Sequence Variants of a Minibinder Against a Tn5 Dimerisation Domain-Containing Protein

The target is the transposase Tn5 dimerisation domain-containing protein of a Bacteriovoracaceae bacterium.

Target sequence: MIWPTKKYLHGLTSIYLKHFQRRVVMIYLFSVIAWRIYYVKHLAEAAPDEDSSLSFSEEESLVLKIENKISDDQRITIREALRFVAKMGGFNGRKSDGEPGTVSIWRGLIKLEAKVEMFRYLKEKYQF

Starting minibinder sequence: DMSEELAKIFAKFFRKNKDSIVKLLSKFGTSKNIKELEKLLNAKNISVEAVLDQFVKIFKDGKVSKKQFRDFISALFSLP

Folding the sequences together gives this model.
Amino acid sequence: MIWPTKKYLHGLTSIYLKHFQRRVVMIYLFSVIAWRIYYVKHLAEAAPDEDSSLSFSEEESLVLKIENKISDDQRITIREALRFVAKMGGFNGRKSDGEPGTVSIWRGLIKLEAKVEMFRYLKEKYQF
Amino acid sequence: DMSEELAKIFAKFFRKNKDSIVKLLSKFGTSKNIKELEKLLNAKNISVEAVLDQFVKIFKDGKVSKKQFRDFISALFSLP
């Protein structure tokens, strides 16, 4: 695992405990995100036609459907869901591009989480 | 917890798309509440919670239906 540490490298006299706590949090977050990326990519290869609910929550799947103009009634497969996520992260999705890579999936999952949180906040506060 | 990172994503998105967001909500909100939305979106440091709370006030102004809410979310999520 390669550390994306550039923005966490500080001046020579930084507060050690504060930076140490941030480093621990970043290691933990990367491990969880990396595991999820491996898991979803594995399912997309092993069981691409299974329902997206095996790897995505109901809210995640709903946001993906809304963004891609798919009705709530239609199911989406794991492969379709992963490609939608990767598209949010910069994947083009052409036939010649093959399957999405880790970077596009990672960026897409962060954007998906942001959209899910925004959707959830608005829905709850407006009481739908 | 990624809440601080998510807030940065929201703030950047709101700043980038403020004109489109105001246009999307102008058909629902009162002039007063749309002006307040503009103030929140033009702030040097955008308060994400305040902006989202202002969306809710505007939804109430327009008595936004479930269909209109879904259409708004779809339009919002189509912005870059």

All structures, and the consequences of every change in sequence, are inferred from computational predictions rather than measured.

(1) The first candidate makes the replacement F59->L in helix 3 of the binder and is disfavored by the calculation relative to the starting design, which remains the reference, meaning the best design so far. F59 rests against target Y126 and also forms a backbone hydrogen bond with it. The candidate cannot be placed reliably on the target, so its contacts are unknown. Leucine leaves the backbone chemistry intact, which suggests that the aromatic ring is what matters.

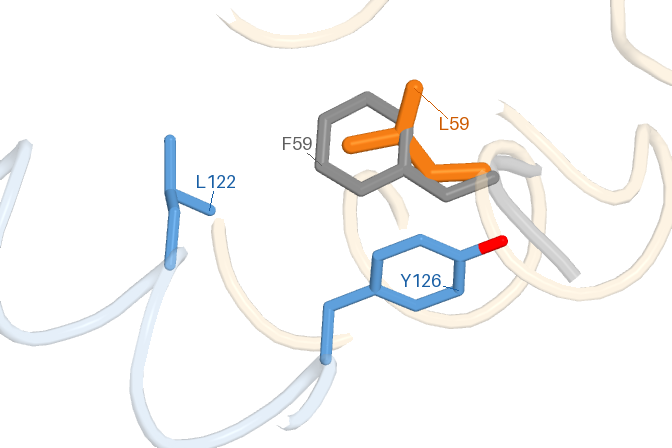
F59->L is overlaid on the reference pose, with the old side chain in gray, the new one in orange, and target L122 and Y126 in blue. Dashes in these pictures mark polar contacts in a single prediction; the text follows the consensus of the predictions, so the two can differ.

(2) The replacement F10->N, in helix 1, is strongly favored by the calculation. F10 lies against target A114, E117 and M118. Asparagine gives up the contact with E117, keeps the other two and adds a hydrogen bond to the backbone of A114. Elsewhere, binder F13 now meets target M118, and binder E49 and D53 pack against target Y121. A compact amide, able to bond to the backbone as a phenyl ring cannot, plausibly lets the helices settle more closely together. This candidate becomes the reference, and N10 is carried forward.

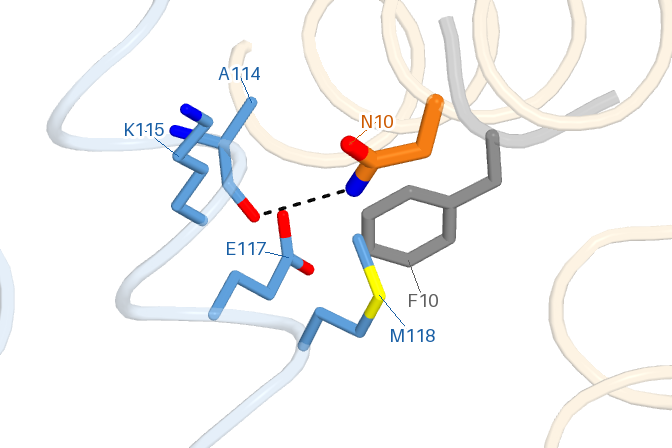
F10->N is shown with target A114, K115, E117 and M118.

(3) With L76->F in helix 4, the calculation shows no clear preference, and the reference stands. L76 has no consistent partner on the target, whereas the larger phenylalanine reaches target M118. Hydrogen bonds appear from binder S3 to target E117 and from binder E49 to target Y121, while binder I9 loses its contact with target A114. Additional contacts thus need not improve predicted binding.

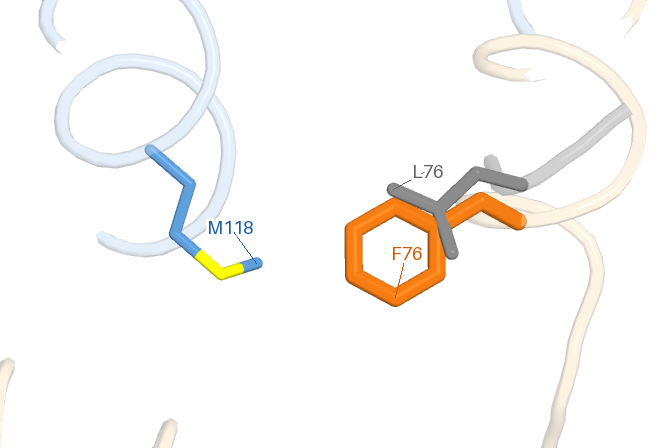
L76->F is shown beside target M118.

(4) The charge reversal E5->R, in helix 1, is neither favored nor disfavored, and is not retained. Glutamate lies against target M26, while arginine only grazes target I110. In helix 4, binder R70 and S74 gain hydrogen bonds to the backbones of target I70 and I66, respectively, and binder F77 reaches target E67. The sign of the charge at position 5 appears to matter little.

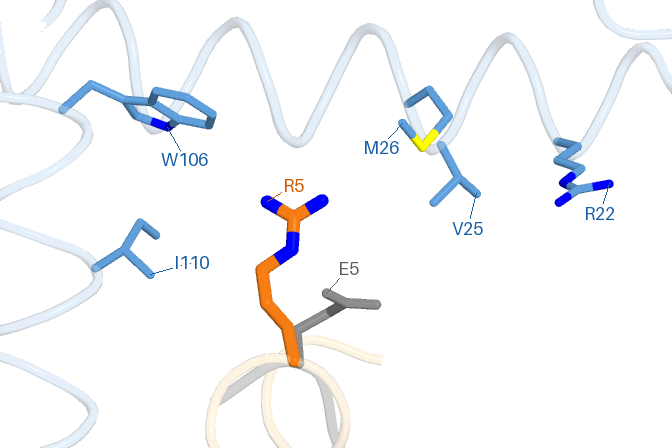
E5->R is shown with target R22, V25, M26, W106 and I110.

(5) Replacing a residue near the start of helix 1, M2->Y, leaves the assessment essentially unchanged. Methionine makes no persistent contact, and the tyrosine ring settles against target I110. This nonpolar contact, at the margin of the interface, seems to contribute little, and the reference keeps M2.

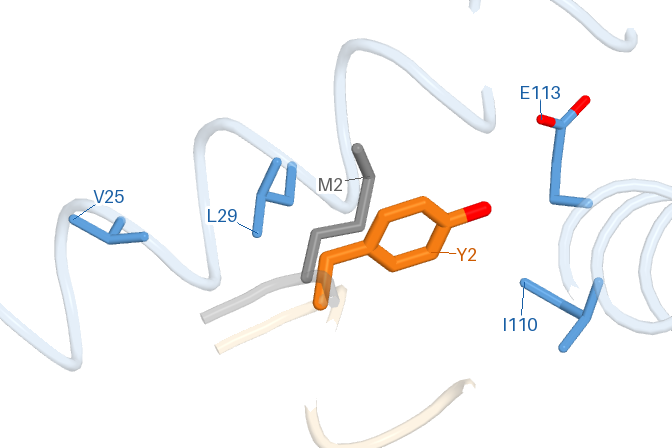
M2->Y is shown with target V25, L29, I110 and E113.

(6) The replacement F77->L, in helix 4, is strongly disfavored by the calculation. F77 sits among target V63, K115 and F119 and shares a backbone hydrogen bond with K115. Leucine preserves only the interactions with K115; the binder shifts, and its V56 parts from target Y126. Hydrophobic character alone appears insufficient here, probably because a broad ring is needed to span the target helices that bear V63 and F119. F77 stays.

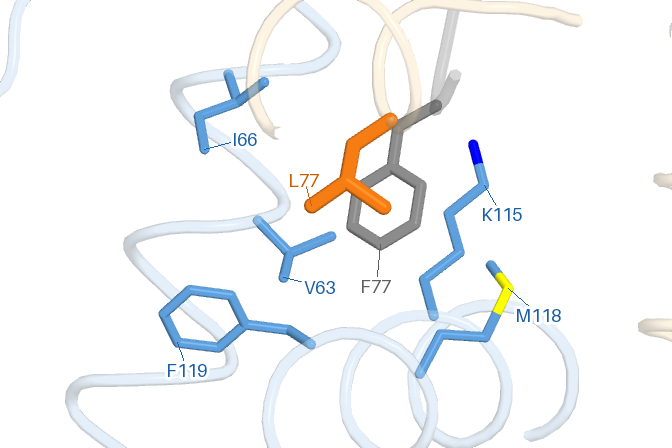
F77->L is shown among target V63, I66, K115, M118 and F119.

(7) This candidate combines E49->K in helix 3 with K63->G in the following loop, and comes out about level with the reference. The packing of E49 against target Y121 dwindles to a glancing contact with lysine, while binder position 63 only brushes target Y126 with either residue. Neither original side chain seems essential, and the pair is not adopted.

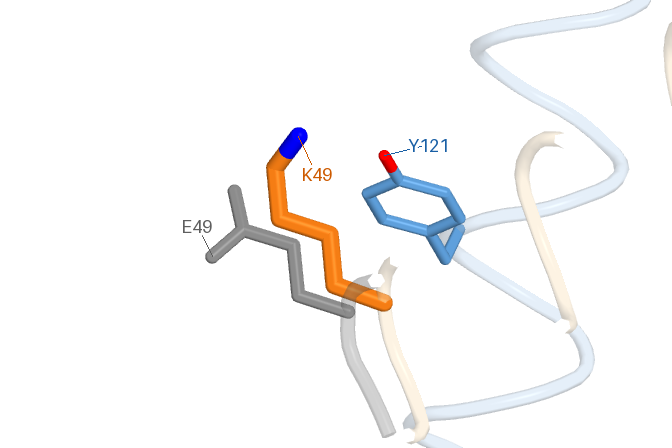
E49->K is shown beside target Y121.

(8) Together, L52->E in helix 3 and V64->F in the following loop are heavily disfavored. L52 nestles among target M118, Y121 and L122, and V64 meets target Y126 through packing and a backbone hydrogen bond. No dependable arrangement is predicted for the candidate, which is set aside. Burying a carboxylate among nonpolar groups should be costly, and a phenyl ring could crowd the loop, but the two effects cannot be separated.

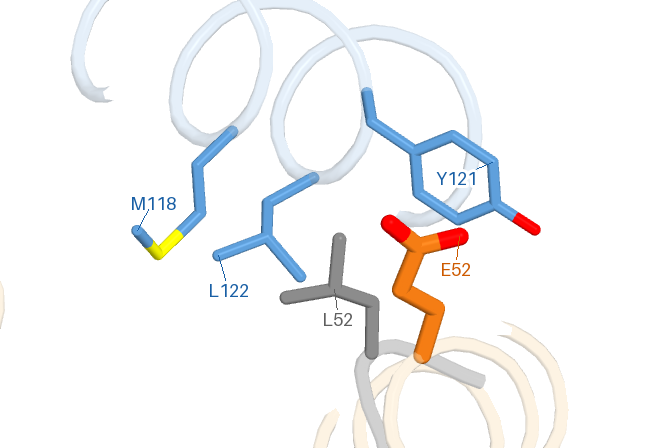
L52->E is overlaid on the reference pose, with target M118, Y121 and L122.

(9) Pairing the loop replacement S47->N with E49->K makes no appreciable difference to the calculation. Binder position 47 has no lasting contact before or after. K49 lies against target Y121 as glutamate does, and binder S3 gains a hydrogen bond to target E117. The tyrosine seems to accept either charge, perhaps because both side chains offer it methylene groups. The reference is unchanged.

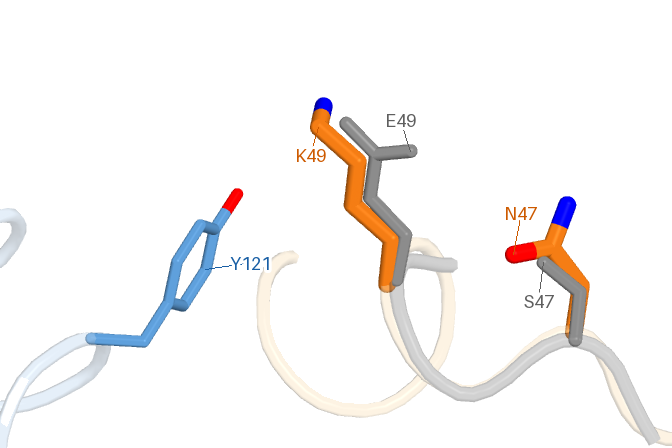
S47->N and E49->K are shown with target Y121.

(10) The candidate carrying N10->Y in helix 1 and I73->Y in helix 4 is disfavored by a wide margin. In the reference, N10 bonds to the backbone of target A114 and touches target M118, while I73 fits against target I66 and F119. The candidate's placement is too uncertain to assign contacts. Tyrosine returns a bulky ring to position 10 and brings both bulk and a hydroxyl to the nonpolar site at 73; either could be responsible, and neither is kept.

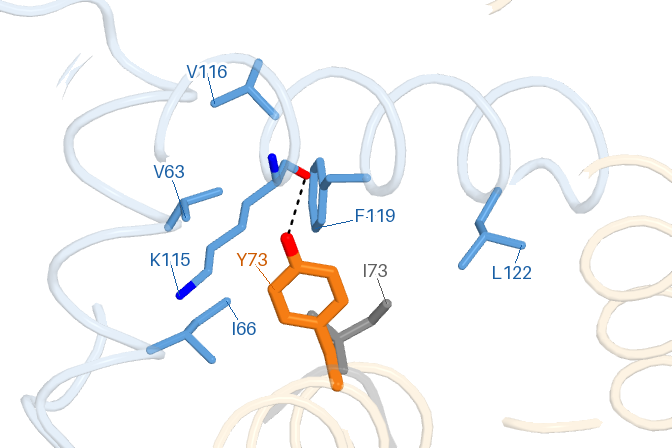
I73->Y is shown with target V63, I66, K115, V116, F119 and L122.

(11) When L6->F in helix 1 accompanies F77->Q, the calculation strongly disfavors the result. The binder adopts a different pose: position 6 leaves target E113, A114 and E117 for M26 and W106, and position 77 trades target V63, K115 and F119 for a faint contact with V24. Loss of the ring at 77 would agree with candidate 6, although added bulk at position 6 may also contribute. Both replacements are discarded.

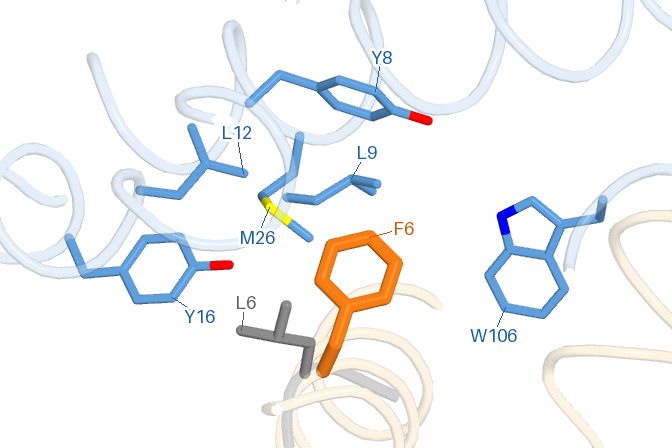
L6->F is shown with the reference overlaid on the candidate's pose, near target Y8, L9, L12, Y16, M26 and W106.

(12) The calculation is indifferent to S3->D in helix 1. Serine only skims target E117, and aspartate places a second negative charge close to it. The expected repulsion brings no evident penalty, possibly because water screens charges at the edge of the interface. The reference retains S3.

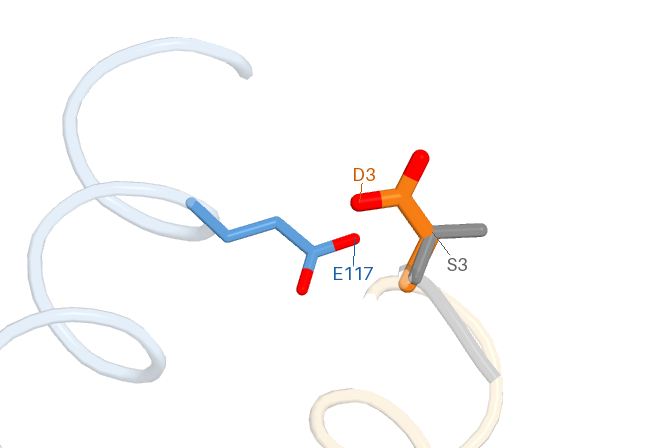
S3->D is shown beside target E117.

(13) The combination of F14->V in helix 1 and V56->F in helix 3 is sharply disfavored and is not carried forward. F14 ordinarily contacts target M118, and V56 lies against target K125 and Y126; the candidate yields no trustworthy pose. Valine may fall short of the methionine, or phenylalanine may overfill a space suited to a small branched residue, but this pairing cannot distinguish the two.

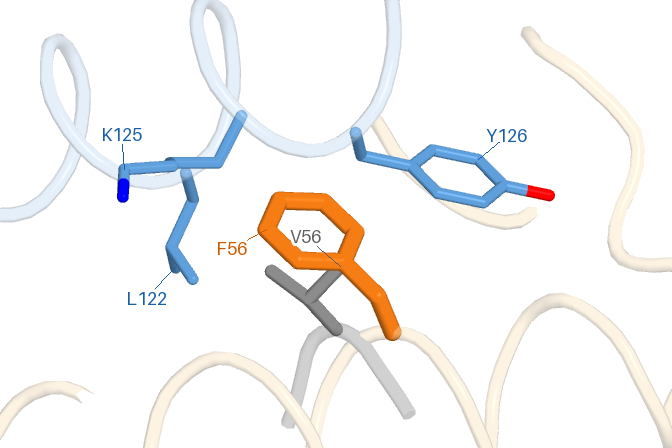
V56->F is overlaid on the reference pose, with target L122, K125 and Y126.

(14) The single replacement F77->M is strongly disfavored by the calculation. The pose shifts, and methionine lies against target V24 and Y28 in place of V63, K115 and F119. Binder R70 and I73 both lose their packing with target I66. As with leucine, a nonpolar substitute does not reproduce the ring's contacts, suggesting that F77 holds helix 4 in register. The reference stands.

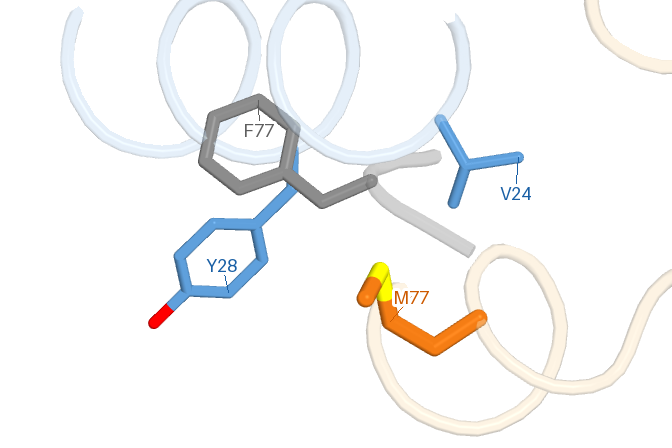
F77->M is shown with the reference overlaid on the candidate's pose, beside target V24 and Y28.

(15) The candidate with M2->L fares about the same as the reference and is not adopted. Leucine makes only a marginal contact with target L29, where methionine has no regular partner. Taken with the tyrosine of candidate 5, this suggests that position 2 has little influence on predicted binding.

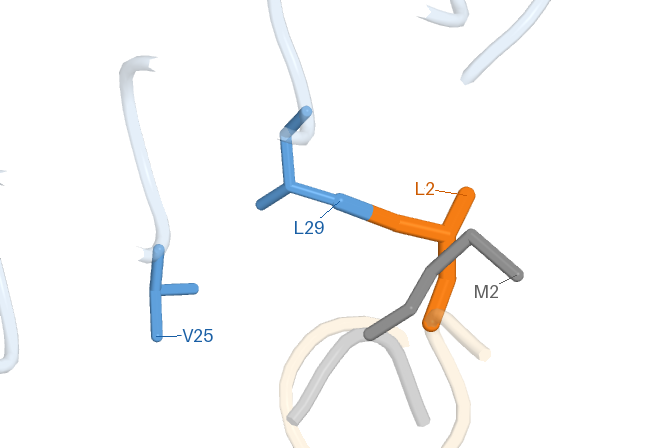
M2->L is shown with target V25 and L29.

(16) Combining E49->K in helix 3 with I73->L in helix 4 is favored by the calculation, and both enter the reference. Each position keeps its partners: target Y121 for K49, and target I66 and F119 for L73. Nearby, binder R70 gains a hydrogen bond to the backbone of target I70, and binder S74 packs against target I66 and bonds to its backbone. Since E49->K appears in two neutral candidates, the different branching of leucine may seat helix 4 better, but I73->L is never examined alone. The same hydrogen bonds arise without benefit in candidate 4, so the contacts do not fully explain the gain.

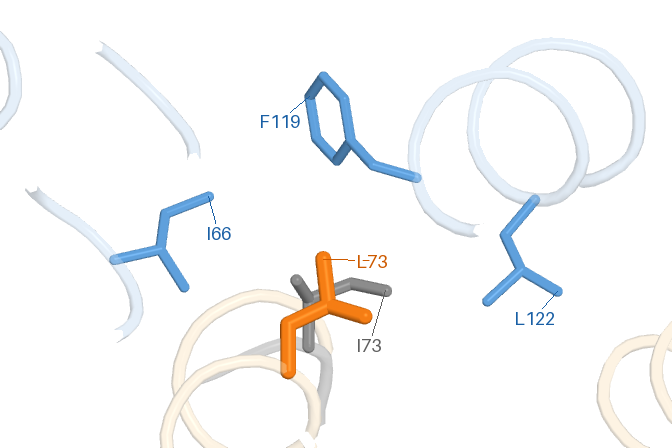
I73->L is shown with target I66, F119 and L122.

The best design overall is candidate 16, which carries F10->N, E49->K and I73->L. It is strongly favored over the starting design, and its interface is predicted with confidence.

Final sequence: DMSEELAKINAKFFRKNKDSIVKLLSKFGTSKNIKELEKLLNAKNISVKAVLDQFVKIFKDGKVSKKQFRDFLSALFSLP

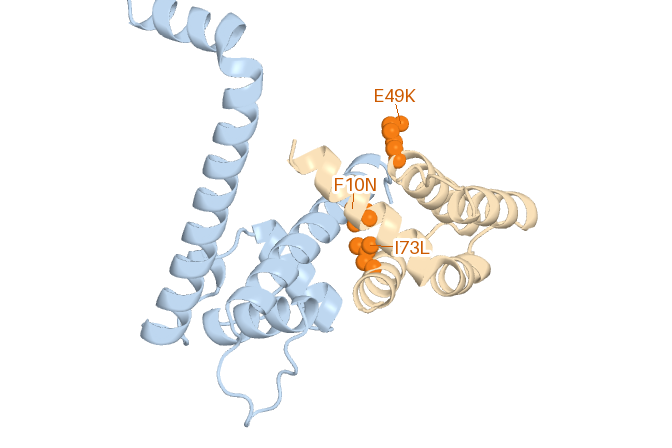
The whole final complex is shown with the target in pale blue, the binder in pale orange, and the side chains introduced by F10->N, E49->K and I73->L as orange spheres.

The predictions favor a binder that covers the target from E113 to F128, and the neighboring stretch from V63 to D72, with closely fitted nonpolar side chains and a few well-placed polar ones. In binder helix 1, position 10 is better served by asparagine, bonded to the backbone of target A114, than by phenylalanine, while binder L6, I9, F13 and F14 pack around target A114 and M118. In helix 3 and the following loop, binder L52, F55, V56, F59 and V64 cover the surface around target L122 and Y126, with an aromatic ring preferred to leucine at 59. Helix 4 calls for phenylalanine at 77, against target V63 and K115, and accommodates an aliphatic residue at 73, against target I66 and F119. Alongside these, binder F69 contacts target L122 and F128, and binder R70 forms a salt bridge with target D72.

Binder positions 2, 3, 5, 47, 49, 63 and 76 appear tolerant of the replacements examined. The changes most clearly to avoid are the loss of the ring at 77 and, to a lesser degree, at 59. On the weaker evidence of paired replacements, the predictions also discourage a charge at 52, a smaller residue at 14, and bulky aromatic side chains at 6, 56, 64 or 73.